The starting design was a nanobody against a metal-dependent transcriptional regulator from Thermotogota.

Target: MTRGRKKVLTSALEDYIKVIFDLTQAAPVARVKDIAESVGVSLPSVTNAMKRLKDLGYVNYEKYGLIYLSEEGKKRAITLIRVHQLLDAFFVDLVGMPANVSSNLSCRIEHFLDQRTEERSARFITILKKIKTGEPEAYNDLERFLQEKPG

Starting nanobody: QVQLVESGGGLVQAGGSLRLSCAASGRNFNYYYVGWFRQAPGKERESVAAIDGITGSTHYADSVKGRFTISRDNSKNTVYLQMNSLKPEDTAVYYCAAGFIPGSTSPDDYDYWGQGTQVTVSS

Structure prediction before any mutation:
Amino acid sequence: MTRGRKKVLTSALEDYIKVIFDLTQAAPVARVKDIAESVGVSLPSVTNAMKRLKDLGYVNYEKYGLIYLSEEGKKRAITLIRVHQLLDAFFVDLVGMPANVSSNLSCRIEHFLDQRTEERSARFITILKKIKTGEPEAYNDLERFLQEKPG
Amino acid sequence: QVQLVESGGGLVQAGGSLRLSCAASGRNFNYYYVGWFRQAPGKERESVAAIDGITGSTHYADSVKGRFTISRDNSKNTVYLQMNSLKPEDTAVYYCAAGFIPGSTSPDDYDYWGQGTQVTVSS
């Protein structure tokens, strides 16, 4: 019971996983300094998060503050990035929300979705976009409804 | 909204090379699954090559393997199709497409399409 509570991958820790994934696209490792700058937090906060992620099996924390994702960390990062993109496309392209509002919502929601939900959601969004092009009057009704002043 | 613009098509002799470019505007293009399709007169649109923006994984139709190479430049929001050893059978309008479904070769699974660029390979 107690040990299980300490080994939960939180939304805050998953945000670090995404940042490390992005930083390691151009270089084989990420530096604690670069992670801190990207997230906008203190170096001690990053160091603490990296120790927790290492204990959970998502990162390798090497000497000199060099960090890279494990295979499980990469898998989770890819899912999170895909889920974020799908949610952003839904909110911006289909619901018509401003990009900054959509980005904030997507960042908060993505942590609750797994790979299977991501795969189904991608197919759902694709069919909705086809309906938009093939049934423009129905989609225009949705847009009009969304833009009407609430009572 | 993602807008895609193809360029680089033209007339080329058999055995020659062309490089097609797909320039994108819009949010998060680097994360899309991007594919090249082609359509010859009287034929259905077929998948040629694709690249997963997140993983970098690539896919090629059997008819172009070893001759065509798909790549991307994230700094320019551009995907390329390098076409070598061109054959008259490669003559078609080439389309760039982007979507959310990794690994798809079906045109129906892609959300955004360019206008197309003509490639003509003479004997």

Residues are numbered sequentially along each chain, without an antibody scheme. All structures and binding effects were computed; none was measured.

The nanobody lay against a helical surface. In CDR1, R27 formed a salt bridge with target D88. In CDR2, D52 paired with target R82, and I54 rested against target F21, I78, I81 and R82. In CDR3, F100 covered target Q85, L86, A89, I125 and K129, with I101 against target A122, R123 and T126.

## Design 1

R27->H, D52->Y and Y112->L replaced the salt-bridge partners of target D88 and R82 and a tyrosine hydrogen-bonded to target D93 and K129. All told, the variant was predicted to bind much more weakly than the start. No reliable pose emerged, plausibly because several polar anchors were removed together.

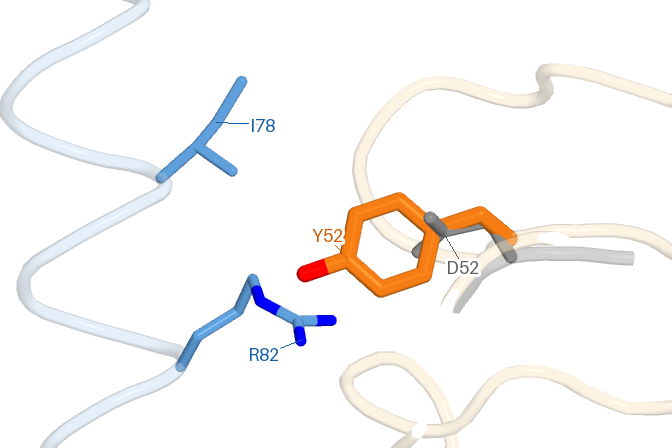
D52->Y near target I78 and R82, with the old side chain gray, the new one orange and target residues blue. The close-ups each come from a single predicted structure, whose polar contacts are dashed; the text counts only contacts that most of the models share.

## Design 2

I54->W enlarged the residue nestled against target F21, I78, I81 and R82. Bearing this substitution, the binder had far lower predicted affinity than the start. It could not be placed with confidence, suggesting that the indole was too bulky for this largely hydrophobic patch.

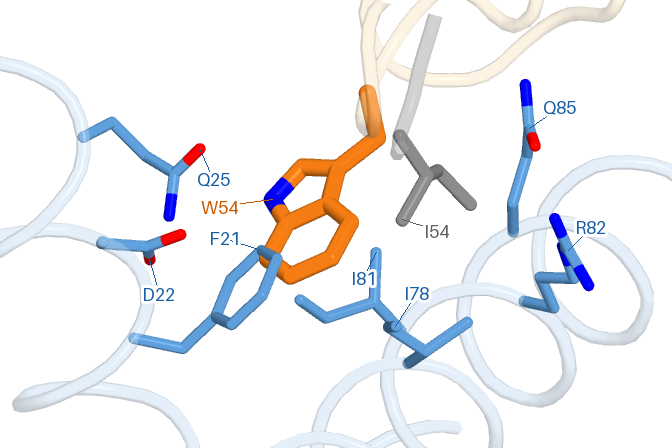
I54->W, laid onto the earlier pose, with target F21, I78, I81 and R82.

## Design 3

N30->R, Y31->D and D111->F were combined. N30 had no steady contact, Y31 touched target I81, and D111 hydrogen-bonded to target T126 and touched K129. The set was a predicted upgrade to binding and became the best design so far.

R30 formed a salt bridge with target D22, while D31 still touched target I81 and hydrogen-bonded to Q85. F111 spread across target A89, D93, L94, I125, T126 and K129, with a backbone hydrogen bond to K129. Binder D108 also gained a salt bridge with target K130. Added charge pairing and nonpolar burial probably helped, although no substitution could be credited alone.

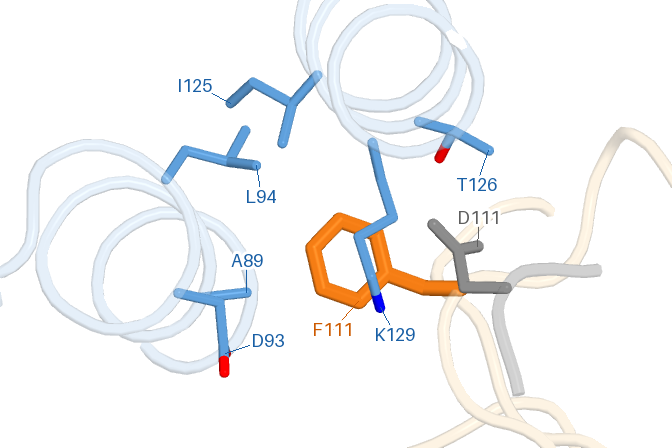
D111->F with target A89, L94, I125 and K129.

## Design 4

Y32->S, F100->W and F111->I altered a hydrogen-bond partner of target Q85, the ring over target Q85, L86 and A89, and the newly introduced phenylalanine. Following these substitutions, predicted binding was weaker than for Design 3. W100 additionally reached target I125 and K129, but I111 retained only target T126 and K129, and S32 scarcely met target Q85. The larger ring apparently could not offset these losses.

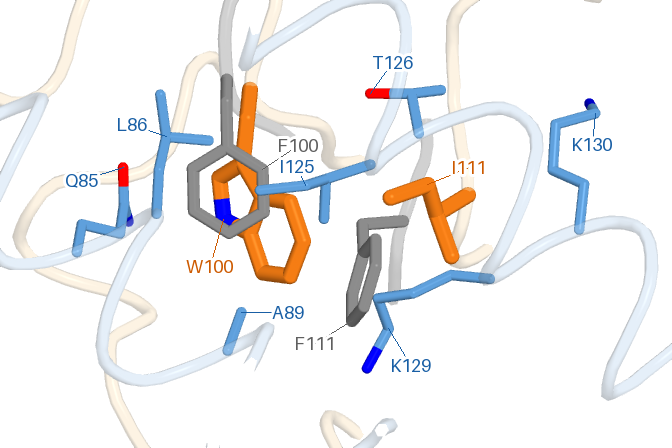
F100->W and F111->I with target L86, A89, I125 and K129.

## Design 5

Y110->N replaced a CDR3 residue that only grazed target T126. The substitution was expected to raise affinity over Design 3 and was carried forward in the best design so far. N110 was equally peripheral, and binder I101 lost contact with target A122, so the contacts did not explain the gain.

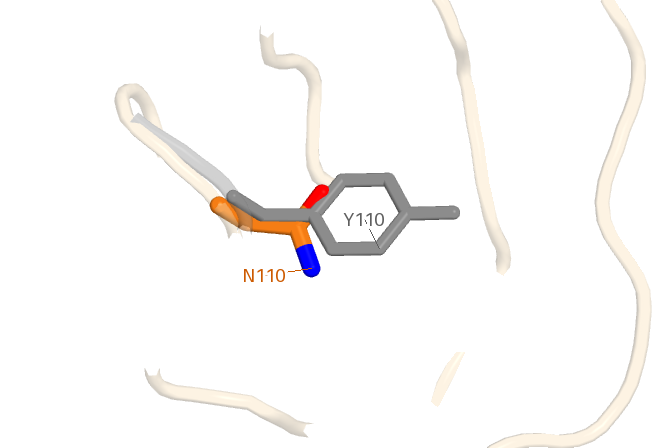
Y110->N, with no target residue close enough to draw.

## Design 6

R27->L, D52->L and F111->W replaced the partners of target D88 and R82 and the ring over target L94 and I125. Overall, modelled binding was much weaker than for Design 5. The binder adopted a different pose, with L52 against target Q25, and L27 and W111 just brushing target A99 and R82, respectively. Losing both salt bridges may have let it shift.

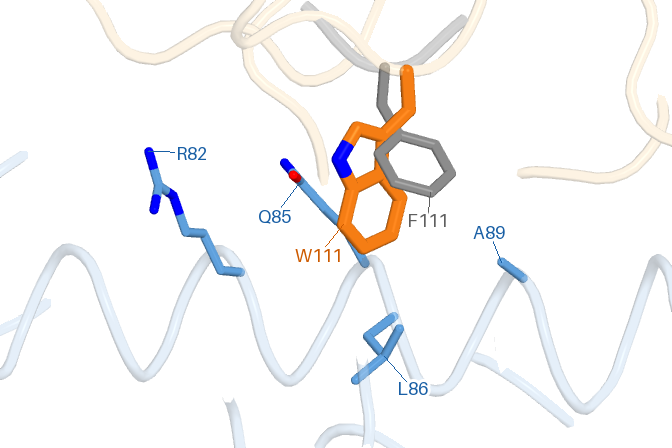
F111->W, with the old binder laid onto the new pose, near target R82, Q85, L86 and A89.

## Design 7

F100->T, I101->H and D108->W changed CDR3 residues contacting target Q85, L86 and A89, target R123 and T126, and target K130, respectively. With these substitutions, the binder was predicted to bind far less strongly than Design 5. Its placement was uncertain, perhaps because nonpolar packing and a salt bridge were sacrificed together.

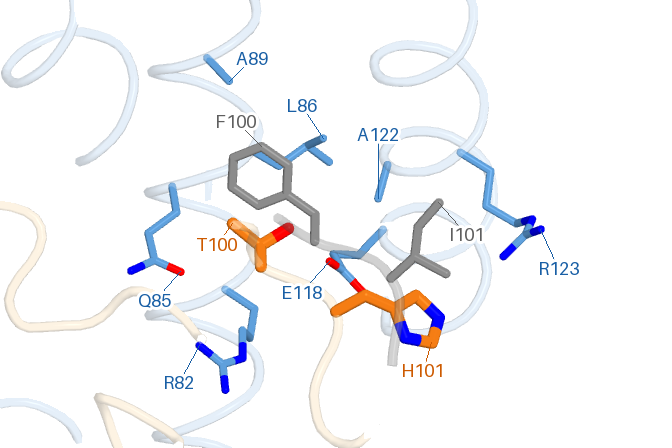
F100->T and I101->H with target Q85, L86, A89 and R123.

## Design 8

N28->T, F29->L and S106->D changed residues that had no steady target contact in Design 5. The combination was about neutral for predicted binding and was not retained. The replacements made no lasting contacts either, consistent with positions outside the interface.

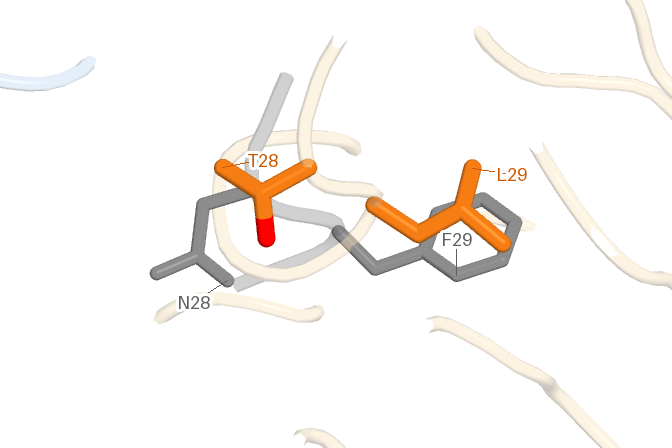
N28->T and F29->L, with no target residue close enough to draw.

## Design 9

R30->N, D108->S and F111->D removed the partners of target D22 and K130 and the ring over target L94 and I125. After these substitutions, computed binding was far weaker than for Design 5, and no dependable pose was found. Positions 30 and 111 had merely regained their starting residues, so the result may have depended on also losing D108, or on the changed background.

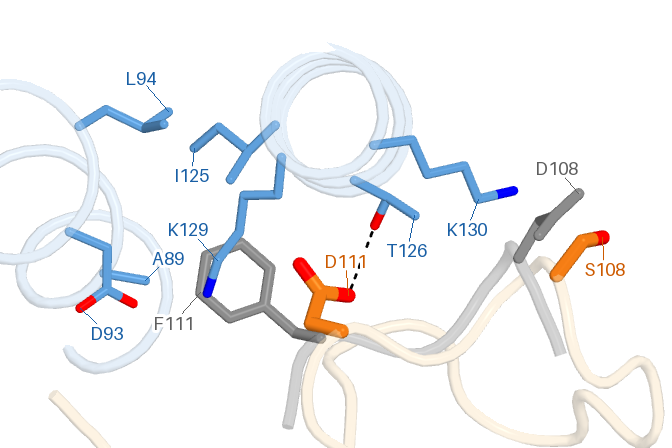
F111->D and D108->S with target L94, I125, K129 and K130.

## Design 10

R30->F, D108->E and Y112->S replaced the salt-bridge partners of target D22 and K130 and a hydrogen-bond partner of target D93. These substitutions were expected to lower affinity relative to Design 5. F30 and S112 made no steady contacts, and E108 kept only a backbone hydrogen bond with target K130. Conserving the charge did not preserve that salt bridge, possibly because glutamate is longer.

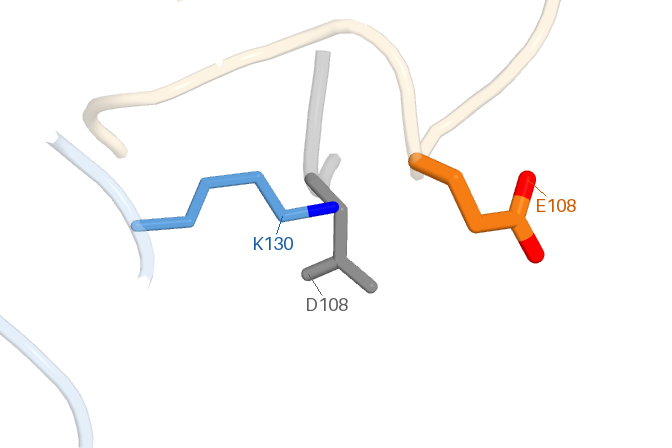
D108->E with target K130.

## Design 11

Y33->R replaced a CDR1 tyrosine that, in Design 5, lay against target R82 and hydrogen-bonded to it. All told, the variant was predicted to bind more weakly. R33 had no stable partner, and binder D31 lost target Q85. The arginine probably forfeited the tyrosine's packing while bringing like charges together.

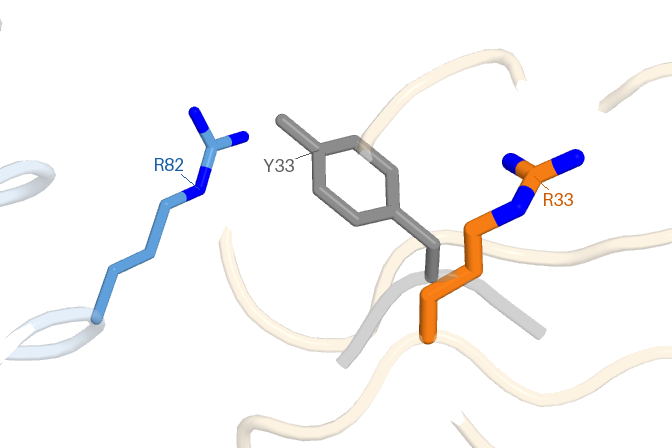
Y33->R with target R82.

## Design 12

I54->L, F100->S and D109->R altered the residue beside target F21 and I81, the ring over target L86 and A89, and a marginal neighbor of target T126. Bearing these substitutions, the binder had much lower predicted affinity than Design 5 and no convincing pose. Loss of the ring was a plausible cause, but the conservative leucine was not tested separately.

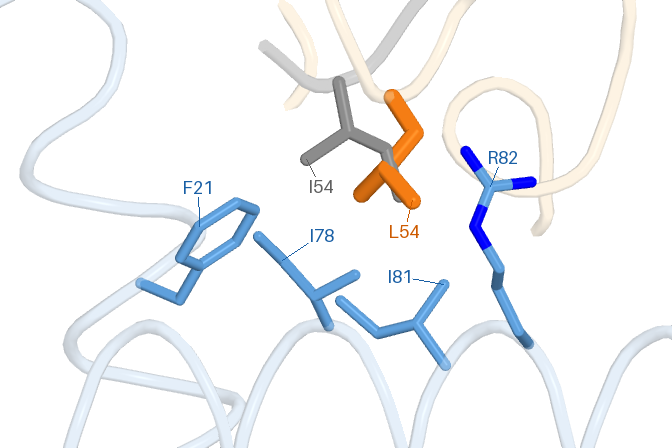
I54->L with target F21, I78, I81 and R82.

## Design 13

R30->H, I101->V and D108->N changed the partners of target D22, of target R123 and T126, and of target K130. The set was a predicted downgrade from Design 5. H30 lost target D22, the shorter V101 kept only target R123, and N108 hydrogen-bonded to target K130 without charge pairing. A new salt bridge between binder D109 and target R123 apparently did not compensate.

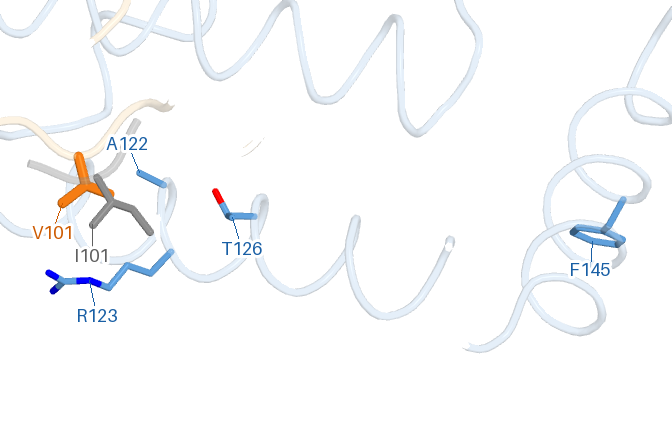
I101->V with target A122, R123 and T126.

## Design 14

Y32->S, F100->Y and I101->T replaced residues touching target Q85, target Q85, L86 and A89, and target R123 and T126, respectively. Following these substitutions, modelled binding was far weaker than for Design 5. Y100 kept the phenylalanine's contacts, but S32 disengaged and T101 only skimmed target A122. Binder R27 and R30 also lost their salt bridges, suggesting that the interface had loosened broadly.

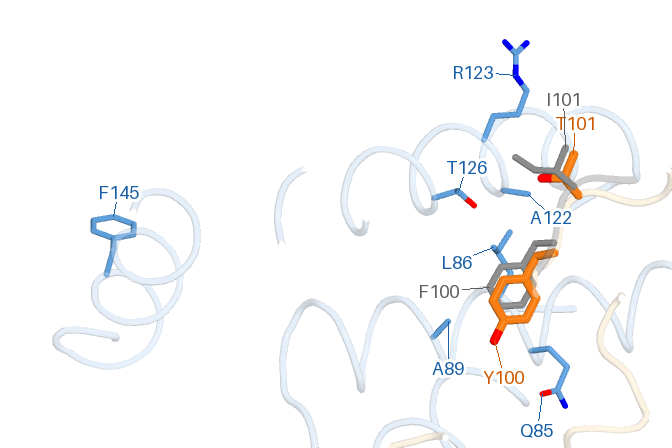
F100->Y and I101->T with target Q85, L86, A89 and A122.

## Design 15

Y33->Q, F111->Y and Y112->Q changed the aromatic residues beside target R82, target L94 and I125, and target D93. They were expected to lower affinity relative to Design 5. Neither glutamine held a contact, Y111 touched only target K129, and binder R27 lost its salt bridge. The added hydroxyl at 111 may have suited the nonpolar patch poorly.

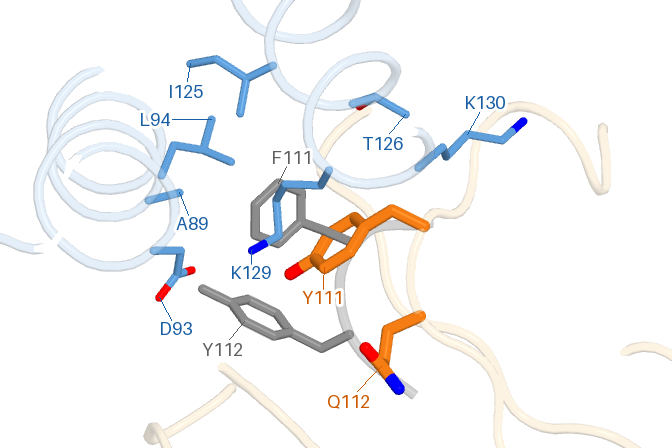
F111->Y and Y112->Q with target D93, L94, I125 and K129.

## Design 16

D52->I alone removed the carboxylate paired with target R82. The variant was predicted to bind much more weakly than Design 5 and had no well-defined pose. Together with the designs carrying tyrosine or leucine here, this implicated the salt bridge as an anchor.

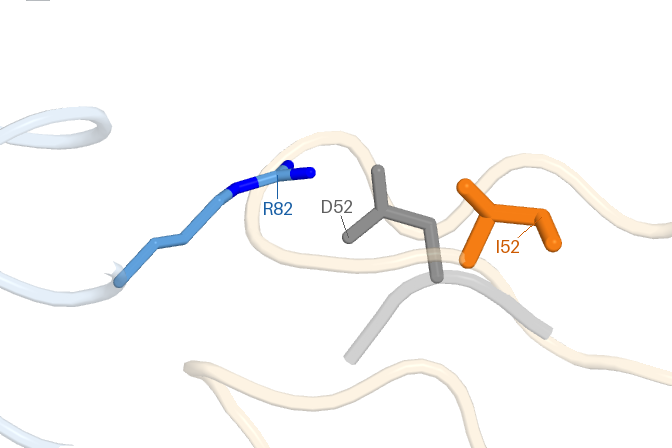
D52->I, laid onto the earlier pose, with target R82.

## Design 17

Y32->F removed the hydroxyl from a residue that touched and hydrogen-bonded to target Q85. Bearing this substitution, the binder had about the same predicted affinity as Design 5, and the change was not kept. F32 hardly reached target Q85, while binder R27 gained bonds to target D93 and the Q85 backbone, which may have compensated.

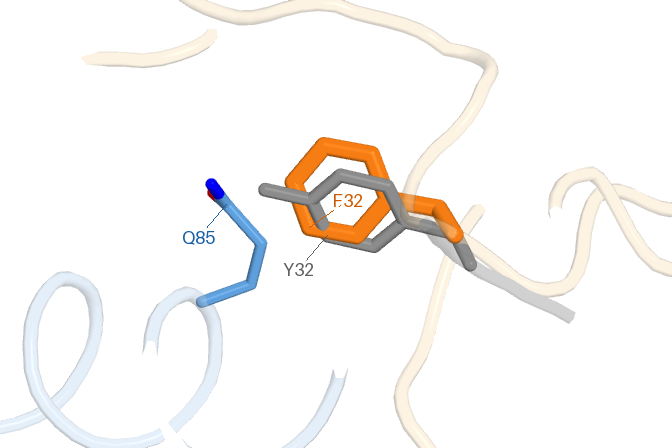
Y32->F with target Q85.

## The best design

Design 5, carrying N30->R, Y31->D, Y110->N and D111->F, was the best overall. Its predicted binding was far stronger than that of the start, although the modelled interface was only moderately certain.

Final nanobody: QVQLVESGGGLVQAGGSLRLSCAASGRNFRDYYVGWFRQAPGKERESVAAIDGITGSTHYADSVKGRFTISRDNSKNTVYLQMNSLKPEDTAVYYCAAGFIPGSTSPDDNFYWGQGTQVTVSS

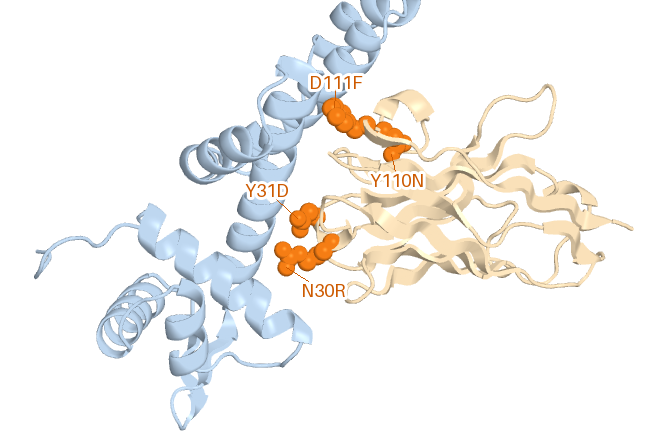
The final complex, with the target pale blue, the binder pale orange and side chains differing from the start as orange spheres.

## What the predictions favored

The predictions favored close-fitting hydrophobic side chains flanked by complementary charges. Single substitutions gave the clearest support to binder D52 and Y33 at target R82, and to the compact I54 beside target F21, I78 and I81. They also favored asparagine over tyrosine at 110, for unclear reasons.

Combined substitutions pointed, less directly, to phenylalanine at 100 over target L86 and A89, phenylalanine at 111 over target L94 and I125, and isoleucine at 101 against target R123 and T126. Around these, the favored pairings were binder R27 with target D88, R30 with target D22, D31 with target Q85, D108 with target K130, and Y112 with target D93. Position 32 tolerated either tyrosine or phenylalanine.

The predictions argued against removing the acid at 52, placing arginine at 33 or tryptophan at 54, and combining the loss of salt bridges with smaller or more polar residues in the hydrophobic contacts.